# A minibinder against a Paenibacillus phage tail collar protein

The starting design is a 63-residue minibinder with four strands and a helix, set against a phage tail collar domain-containing protein from Paenibacillus.

Target sequence, possibly one domain of the protein: MNKPYLGEIRKFTGESAPAGWVFCNGQELSVEQYQSLYAVIGAAYGGDGVNTFKVPELPQVKCFRTRENTAVQQQFMIATEGLVHEWNELRLT

Starting design: MKQFYKIITDKGIYLVIIDEDEKSDYVDVDILFKGKDKVAYESLRYKKEDFSFSTIIDLIKNN

Predicted starting complex, target first:
């Protein structure tokens, strides 16, 4: 089974996020319910950092006009479950 | 194979995921930026022959 990496961002066409994902609409999530994601992003995007935290607020990807002139909207979603990895930290001056 | 970088700069923090598949001729790069007043996301694809870590550093420095 191929799982996403925890905190991975993908584009998704649909009215609701699949299981294990939430849309990046800047909404607050419970730390208790989303402990794994909180461990990755913390309160970097908002929230009280104790009971709540926020996901990034990313704009909708605008309508795609394919070869058939069909409007398509995508939203960014972030994985709330998945593989855990250590981040390599680097500071640029 | 994915590599995960947290790159801290004066402008903000870049969370970078570099996805290099041995079977593909491409490297996929996802960048999530968090600044003081700005959040941005970008997904890029490079040919392996054109890509190194300095490609990412140059992108960040030059915006």

The binder's first strand pairs with a target strand, forming backbone hydrogen bonds from Phe4, Lys6 and Ile8 to the target's Asn88, Leu90 and Leu92. Its second strand meets target Trp87, while the third and fourth cover a hydrophobic patch made of target Ile9, Tyr45, Leu58 and Phe76. The helix rests against target Leu90 and Leu92.

All structures and outcomes here are computed rather than measured, with each effect drawn from a comparison of scores for predicted interfaces. Each trial applies one or more swaps to the best design so far, called the reference.

## The hydrophobic patch and the helix

The first trial, V39L, is inferior to the starting design by the score. Val39, on the binder's fourth strand, lies against target Tyr45 and Leu58, and with leucine there the binder cannot be placed reliably. Leucine is longer and lacks the branch at the beta carbon that suits valine to a strand, so either fit or backbone preference may be responsible.

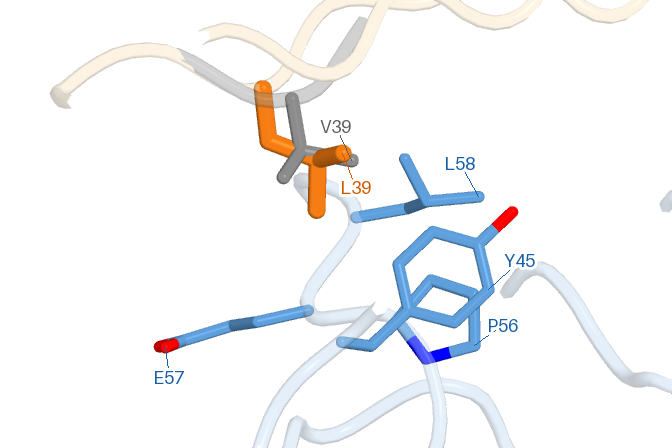
V39L is shown beside target Tyr45, Pro56, Glu57 and Leu58, with the old side chain gray, the new one orange and target residues blue. The close-ups each come from a single predicted structure, whose polar contacts are dashed; the description keeps to bonds found in a majority of the models.

F53V, in the binder's helix, scores level with the reference and is not kept. Phe53 touches target Leu90, whereas the smaller valine makes no lasting contact with the target. The hydrogen bond from binder Tyr41 to the backbone of target Ile9 also disappears, which suggests that neither interaction contributes much.

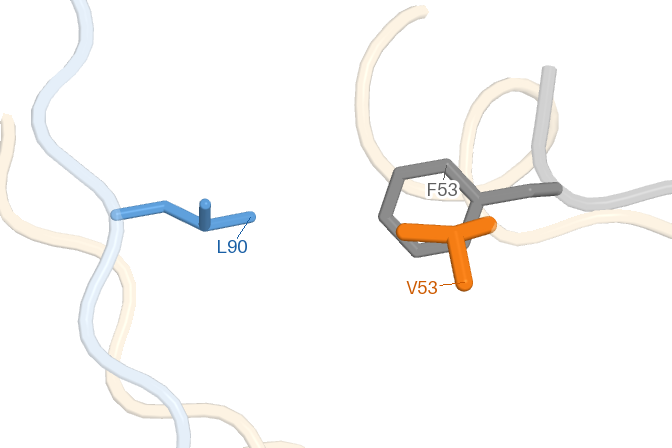
F53V is shown with target Leu90.

With L32F, on the third strand, the design is far inferior by the score. Leu32 sits against target Ile9 and Leu58, and the variant has no dependable predicted arrangement. Phenylalanine preserves the hydrophobic character, so the likelier difficulty is shape: a broad, rigid ring may not fit where leucine does.

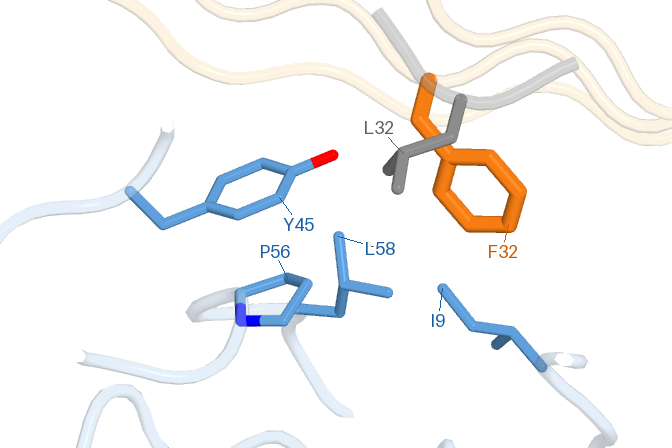
L32F appears among target Ile9, Tyr45, Pro56 and Leu58.

## The paired strand and its neighbors

The double swap Y5H/I7N is far inferior to the reference. On the binder's first strand, Tyr5 lies against target Asn88, and Ile7 against target Leu90 and Leu92; after the swaps, the binder's position is uncertain. Asparagine brings a polar amide to a site between two leucines, a plausible cost, but its effect cannot be separated from that of the smaller, more polar ring at position 5.

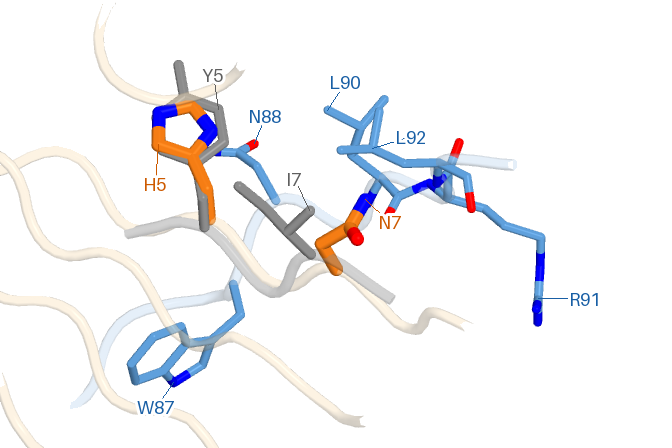
Y5H/I7N is laid onto the earlier design's pose, beside target Trp87, Asn88, Leu90, Arg91 and Leu92.

I8M leaves the score essentially unchanged, and Ile8 stays. Methionine retains the backbone hydrogen bonds to target Leu90 and Leu92 and the contact with Arg91, giving up only the contact with Glu89. This position appears to depend more on its main chain than on the exact shape of its side chain.

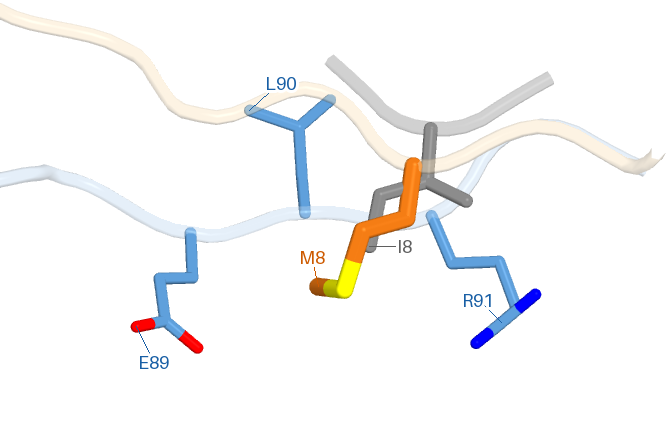
I8M is drawn with target Glu89, Leu90 and Arg91.

By the score, K6Y/K34R is far inferior. In the reference, binder Lys6 pairs through its backbone with target Asn88 and Leu90, and Lys34 on the third strand leans on target Tyr45. The variant yields no trustworthy contacts to compare. One swap replaces a flexible cation with an aromatic ring, the other keeps the charge in a broader group, and either could be at fault.

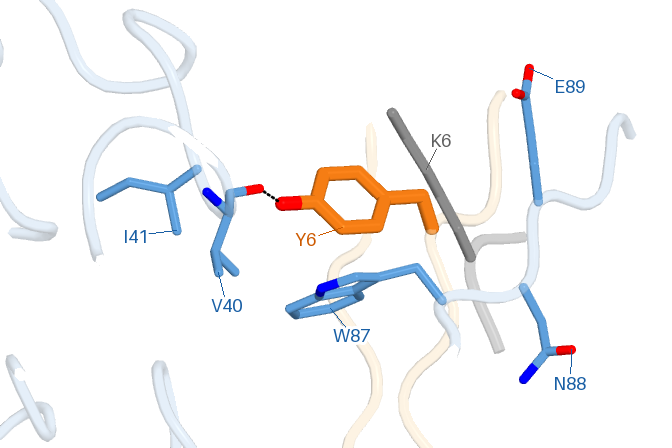
K6Y is shown near target Val40, Ile41, Trp87, Asn88 and Glu89.

K2Y/F4L, at the start of the first strand, is inferior to the reference. Binder Lys2 touches target Tyr5 and forms a salt bridge with Glu8, although it also lies near the like charge of Arg10. Binder Phe4 nestles among target Tyr5, His85 and Trp87. The variant's placement is unresolved. Removing a ring from that aromatic cluster could explain the decline, but the charge at position 2 is lost at the same time.

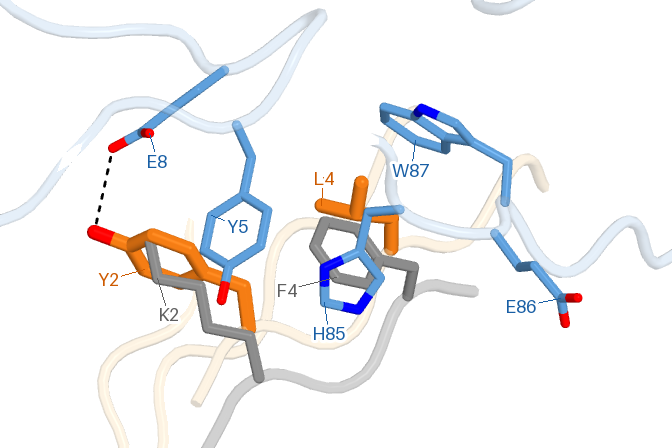
K2Y/F4L appears with target Tyr5, Glu8, His85, Glu86 and Trp87.

T9L is on a par with the reference and is not adopted. Threonine and leucine both contact target Leu92, so the added hydrophobic surface finds no new partner. The hydrogen bond from binder Tyr41 to target Ile9 again vanishes without an evident penalty.

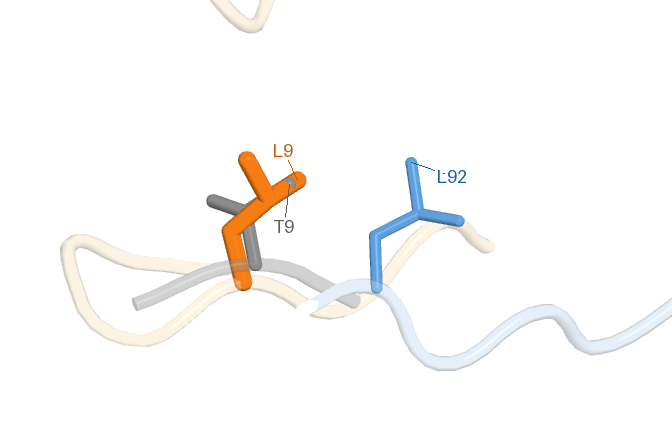
T9L is shown next to target Leu92.

L15I, on the second strand, proves far inferior by the score. Leu15 rests on target Trp87, while its isomer leaves the binder without a well-defined position. Size and hydrophobicity hardly change, but the branch moves next to the backbone. That may crowd neighboring residues or keep the side chain from reaching the tryptophan properly.

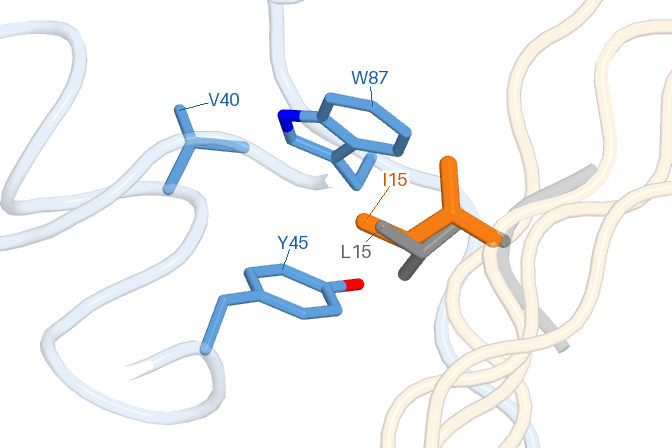
L15I is drawn beside target Val40, Tyr45 and Trp87.

The single swap K6H is inferior to the reference. Histidine could in principle make the same backbone bonds as Lys6 to target Asn88 and Leu90, yet no convincing complex is predicted. Those bonds therefore do not explain the result. A preference for a flexible, positive side chain near target Glu89 is one reading that also fits the earlier trial containing K6Y.

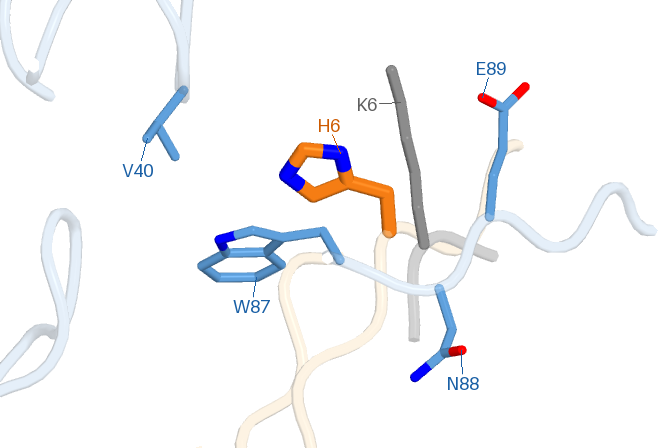
K6H is shown with target Val40, Trp87, Asn88 and Glu89.

## The sheet facing target Ile9 and Trp87

Y41F, on the fourth strand, is superior by the score and becomes the reference. Tyr41 contacts target Ile9, Leu58 and Phe76 and hydrogen-bonds to the backbone of Ile9. Phenylalanine keeps the ring contacts and gives up the bond, which earlier trials suggested is dispensable. A hydroxyl must shed water to enter a hydrophobic patch, and here its hydrogen bond may not repay that cost.

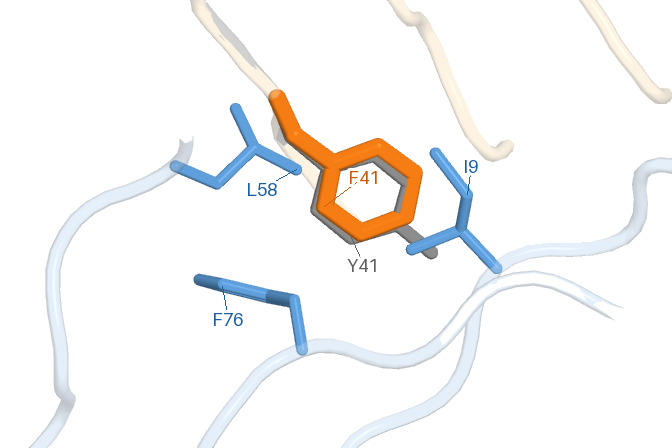
Y41F appears against target Ile9, Leu58 and Phe76.

Added to that design, L15R is superior and is carried forward. Leucine contacts only target Trp87, whereas arginine keeps that contact, extends to target Val40 and hydrogen-bonds to its backbone. Elsewhere, binder Tyr5 gains a contact with target Leu90, and binder Lys2 loses its salt bridge with Glu8. Like leucine and unlike isoleucine, arginine is unbranched at the beta carbon, which may let it lie along the tryptophan while its polar tip reaches farther.

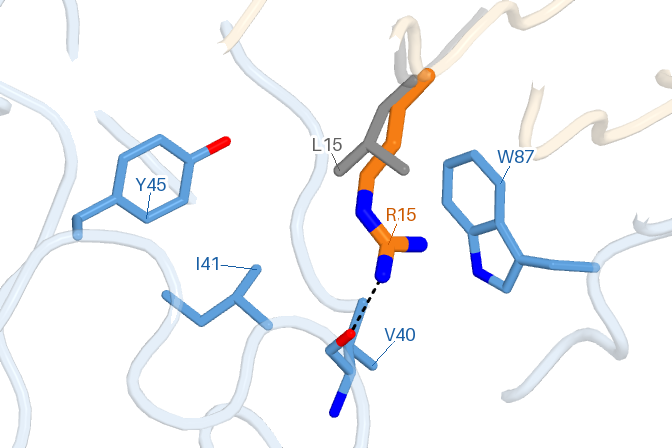
L15R is shown among target Val40, Ile41, Tyr45 and Trp87.

At the adjacent position, V16E is inferior to the reference. Both valine and glutamate only graze target Trp87, so the contacts offer no explanation. The cost may lie within the binder, where a hydrophobic residue well suited to a strand gives way to a charged one.

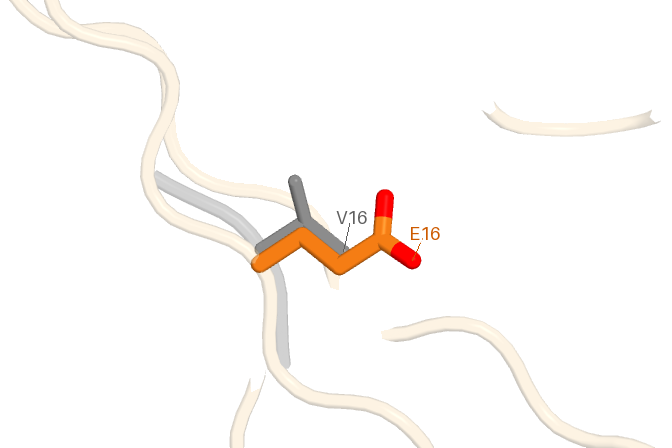
V16E is shown with no target residue near enough to be drawn.

R15K is comparable to the reference by the score, so Arg15 remains. Lysine stays against target Trp87 but loses both the contact with Val40 and the hydrogen bond to its backbone. Those interactions are thus unlikely to be the main source of arginine's advantage. What the two residues share, a long, flexible chain with a positive end, is the better candidate.

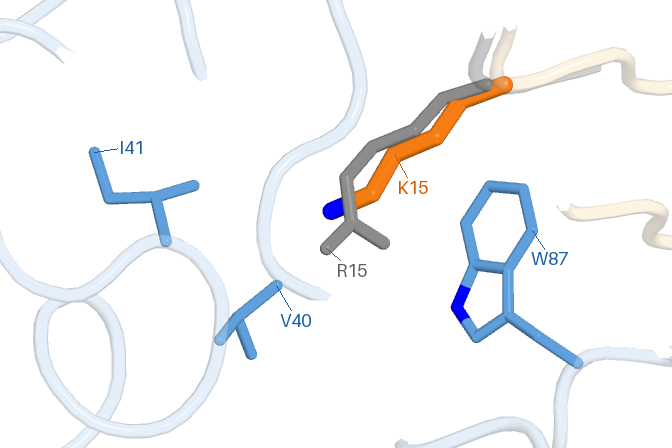
R15K is drawn with target Val40, Ile41 and Trp87.

## Around the target's amino-terminal segment

K2R makes no appreciable difference to the score and is not retained. In the current reference, binder Lys2 simply lies against target Tyr5, and arginine does the same without restoring the salt bridge to Glu8. Either long cation seems adequate here.

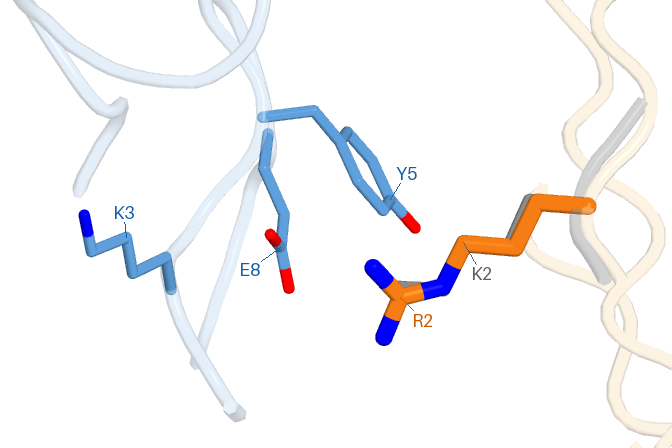
K2R appears beside target Lys3, Tyr5 and Glu8.

The pair L32R/A40D is far inferior to the reference. Arg32 keeps leucine's contact with target Ile9 and adds a hydrogen bond to the backbone of Gly7, while binder Lys34 gains one to the backbone of target Ala44. On the fourth strand, Ala40 brushes target Leu58, but Asp40 has no persistent partner. The new bonds do not rescue the design, possibly because placing charges at a hydrophobic patch costs more than they return. Neither swap is tested alone.

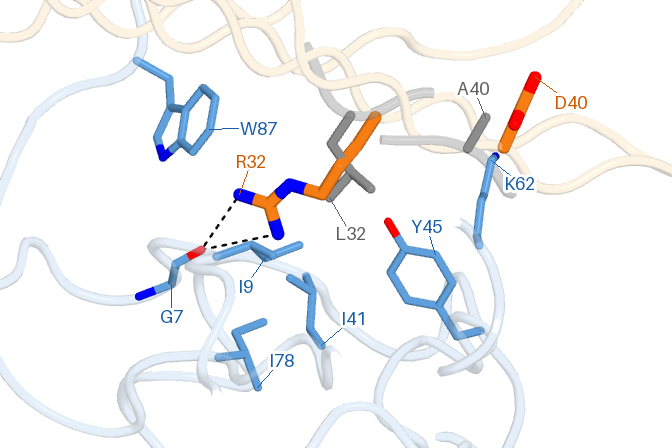
L32R/A40D is shown with target residues including Gly7, Ile9, Tyr45 and Trp87.

Y5T/T9F gives a design that is far inferior by the score. Binder Tyr5 now contacts target Asn88 and Leu90, Thr9 contacts Leu92, and the variant cannot be positioned with confidence. Both trials that remove binder Tyr5 fare badly, and position 9 tolerates leucine, so suspicion falls on the lost tyrosine. Even so, a phenylalanine at position 9 may be too bulky.

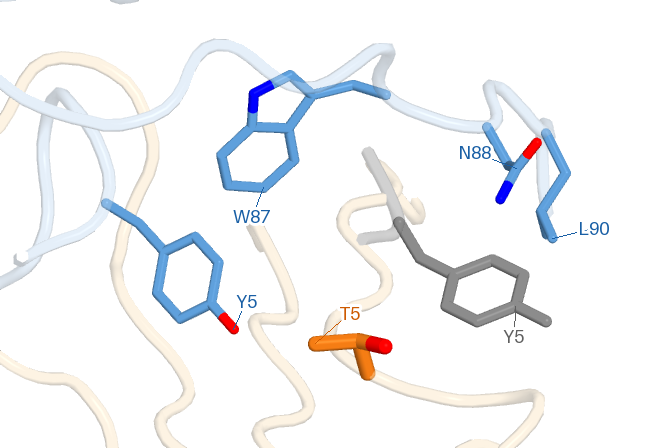
Y5T is laid onto the earlier design's pose, near target Tyr5, Trp87, Asn88 and Leu90.

I17V/A40S is superior by the score, and both swaps are kept. On the second strand, Ile17 contacts target Trp87, while the smaller valine touches both Trp87 and target Tyr5. Ser40, like alanine, only skims target Leu58. Trimming position 17 may let the sheet settle closer to the aromatic rings, although a contribution from serine cannot be excluded.

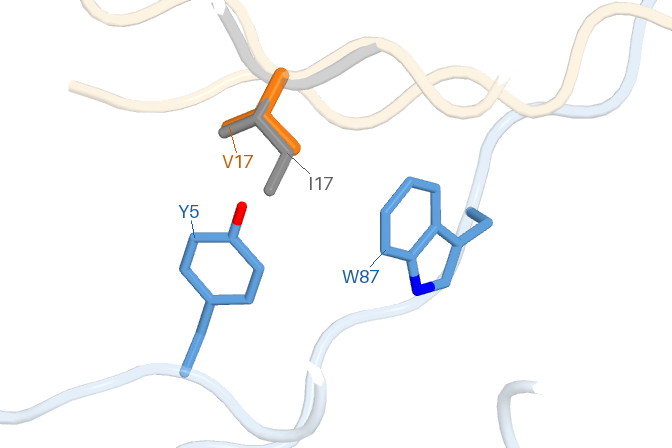
I17V is drawn with target Tyr5 and Trp87.

## The interface as a whole

The best design carries L15R/I17V/A40S/Y41F. It is far superior to the starting design by the score, and its interface is predicted with confidence. The first strand keeps its sequence and backbone pairing, and its Lys6 forms a salt bridge with target Glu89.

Final design: MKQFYKIITDKGIYRVVIDEDEKSDYVDVDILFKGKDKVSFESLRYKKEDFSFSTIIDLIKNN

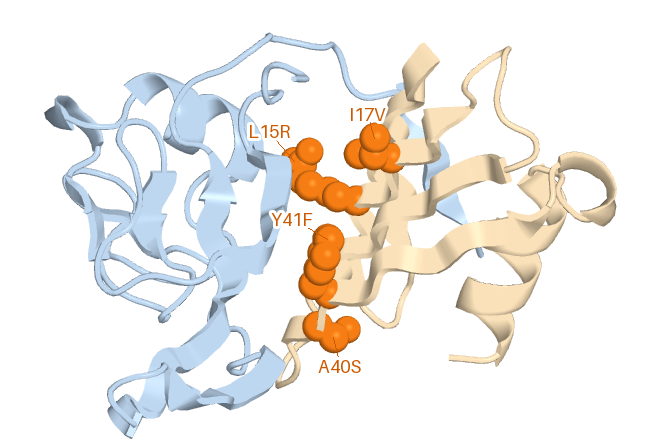
The final complex is shown with the target pale blue, the binder pale orange and the side chains that differ from the start as orange spheres.

The predictions favor a binder strand paired with target Asn88 through Leu92, bearing aromatic residues at positions 4 and 5, lysine at 6 and a hydrophobic residue at 7. The evidence for positions 4, 5 and 7 comes only from contacts and double swaps. Beside target Trp87, they favor arginine or lysine at binder position 15 and valine at 17, the latter tested only together with Ser40. Over the hydrophobic patch, they favor Leu32, Val39 and a ring without a hydroxyl at 41. Binder positions 2, 8, 9 and 53 each tolerate the single swap tried.

Predicted binding suffers with isoleucine at 15, glutamate at 16, histidine at 6, larger hydrophobic side chains at 32 or 39, and charges introduced together at 32 and 40. On this surface, the predictions reward side chains of fitting shape more consistently than added bulk or extra hydrogen bonds.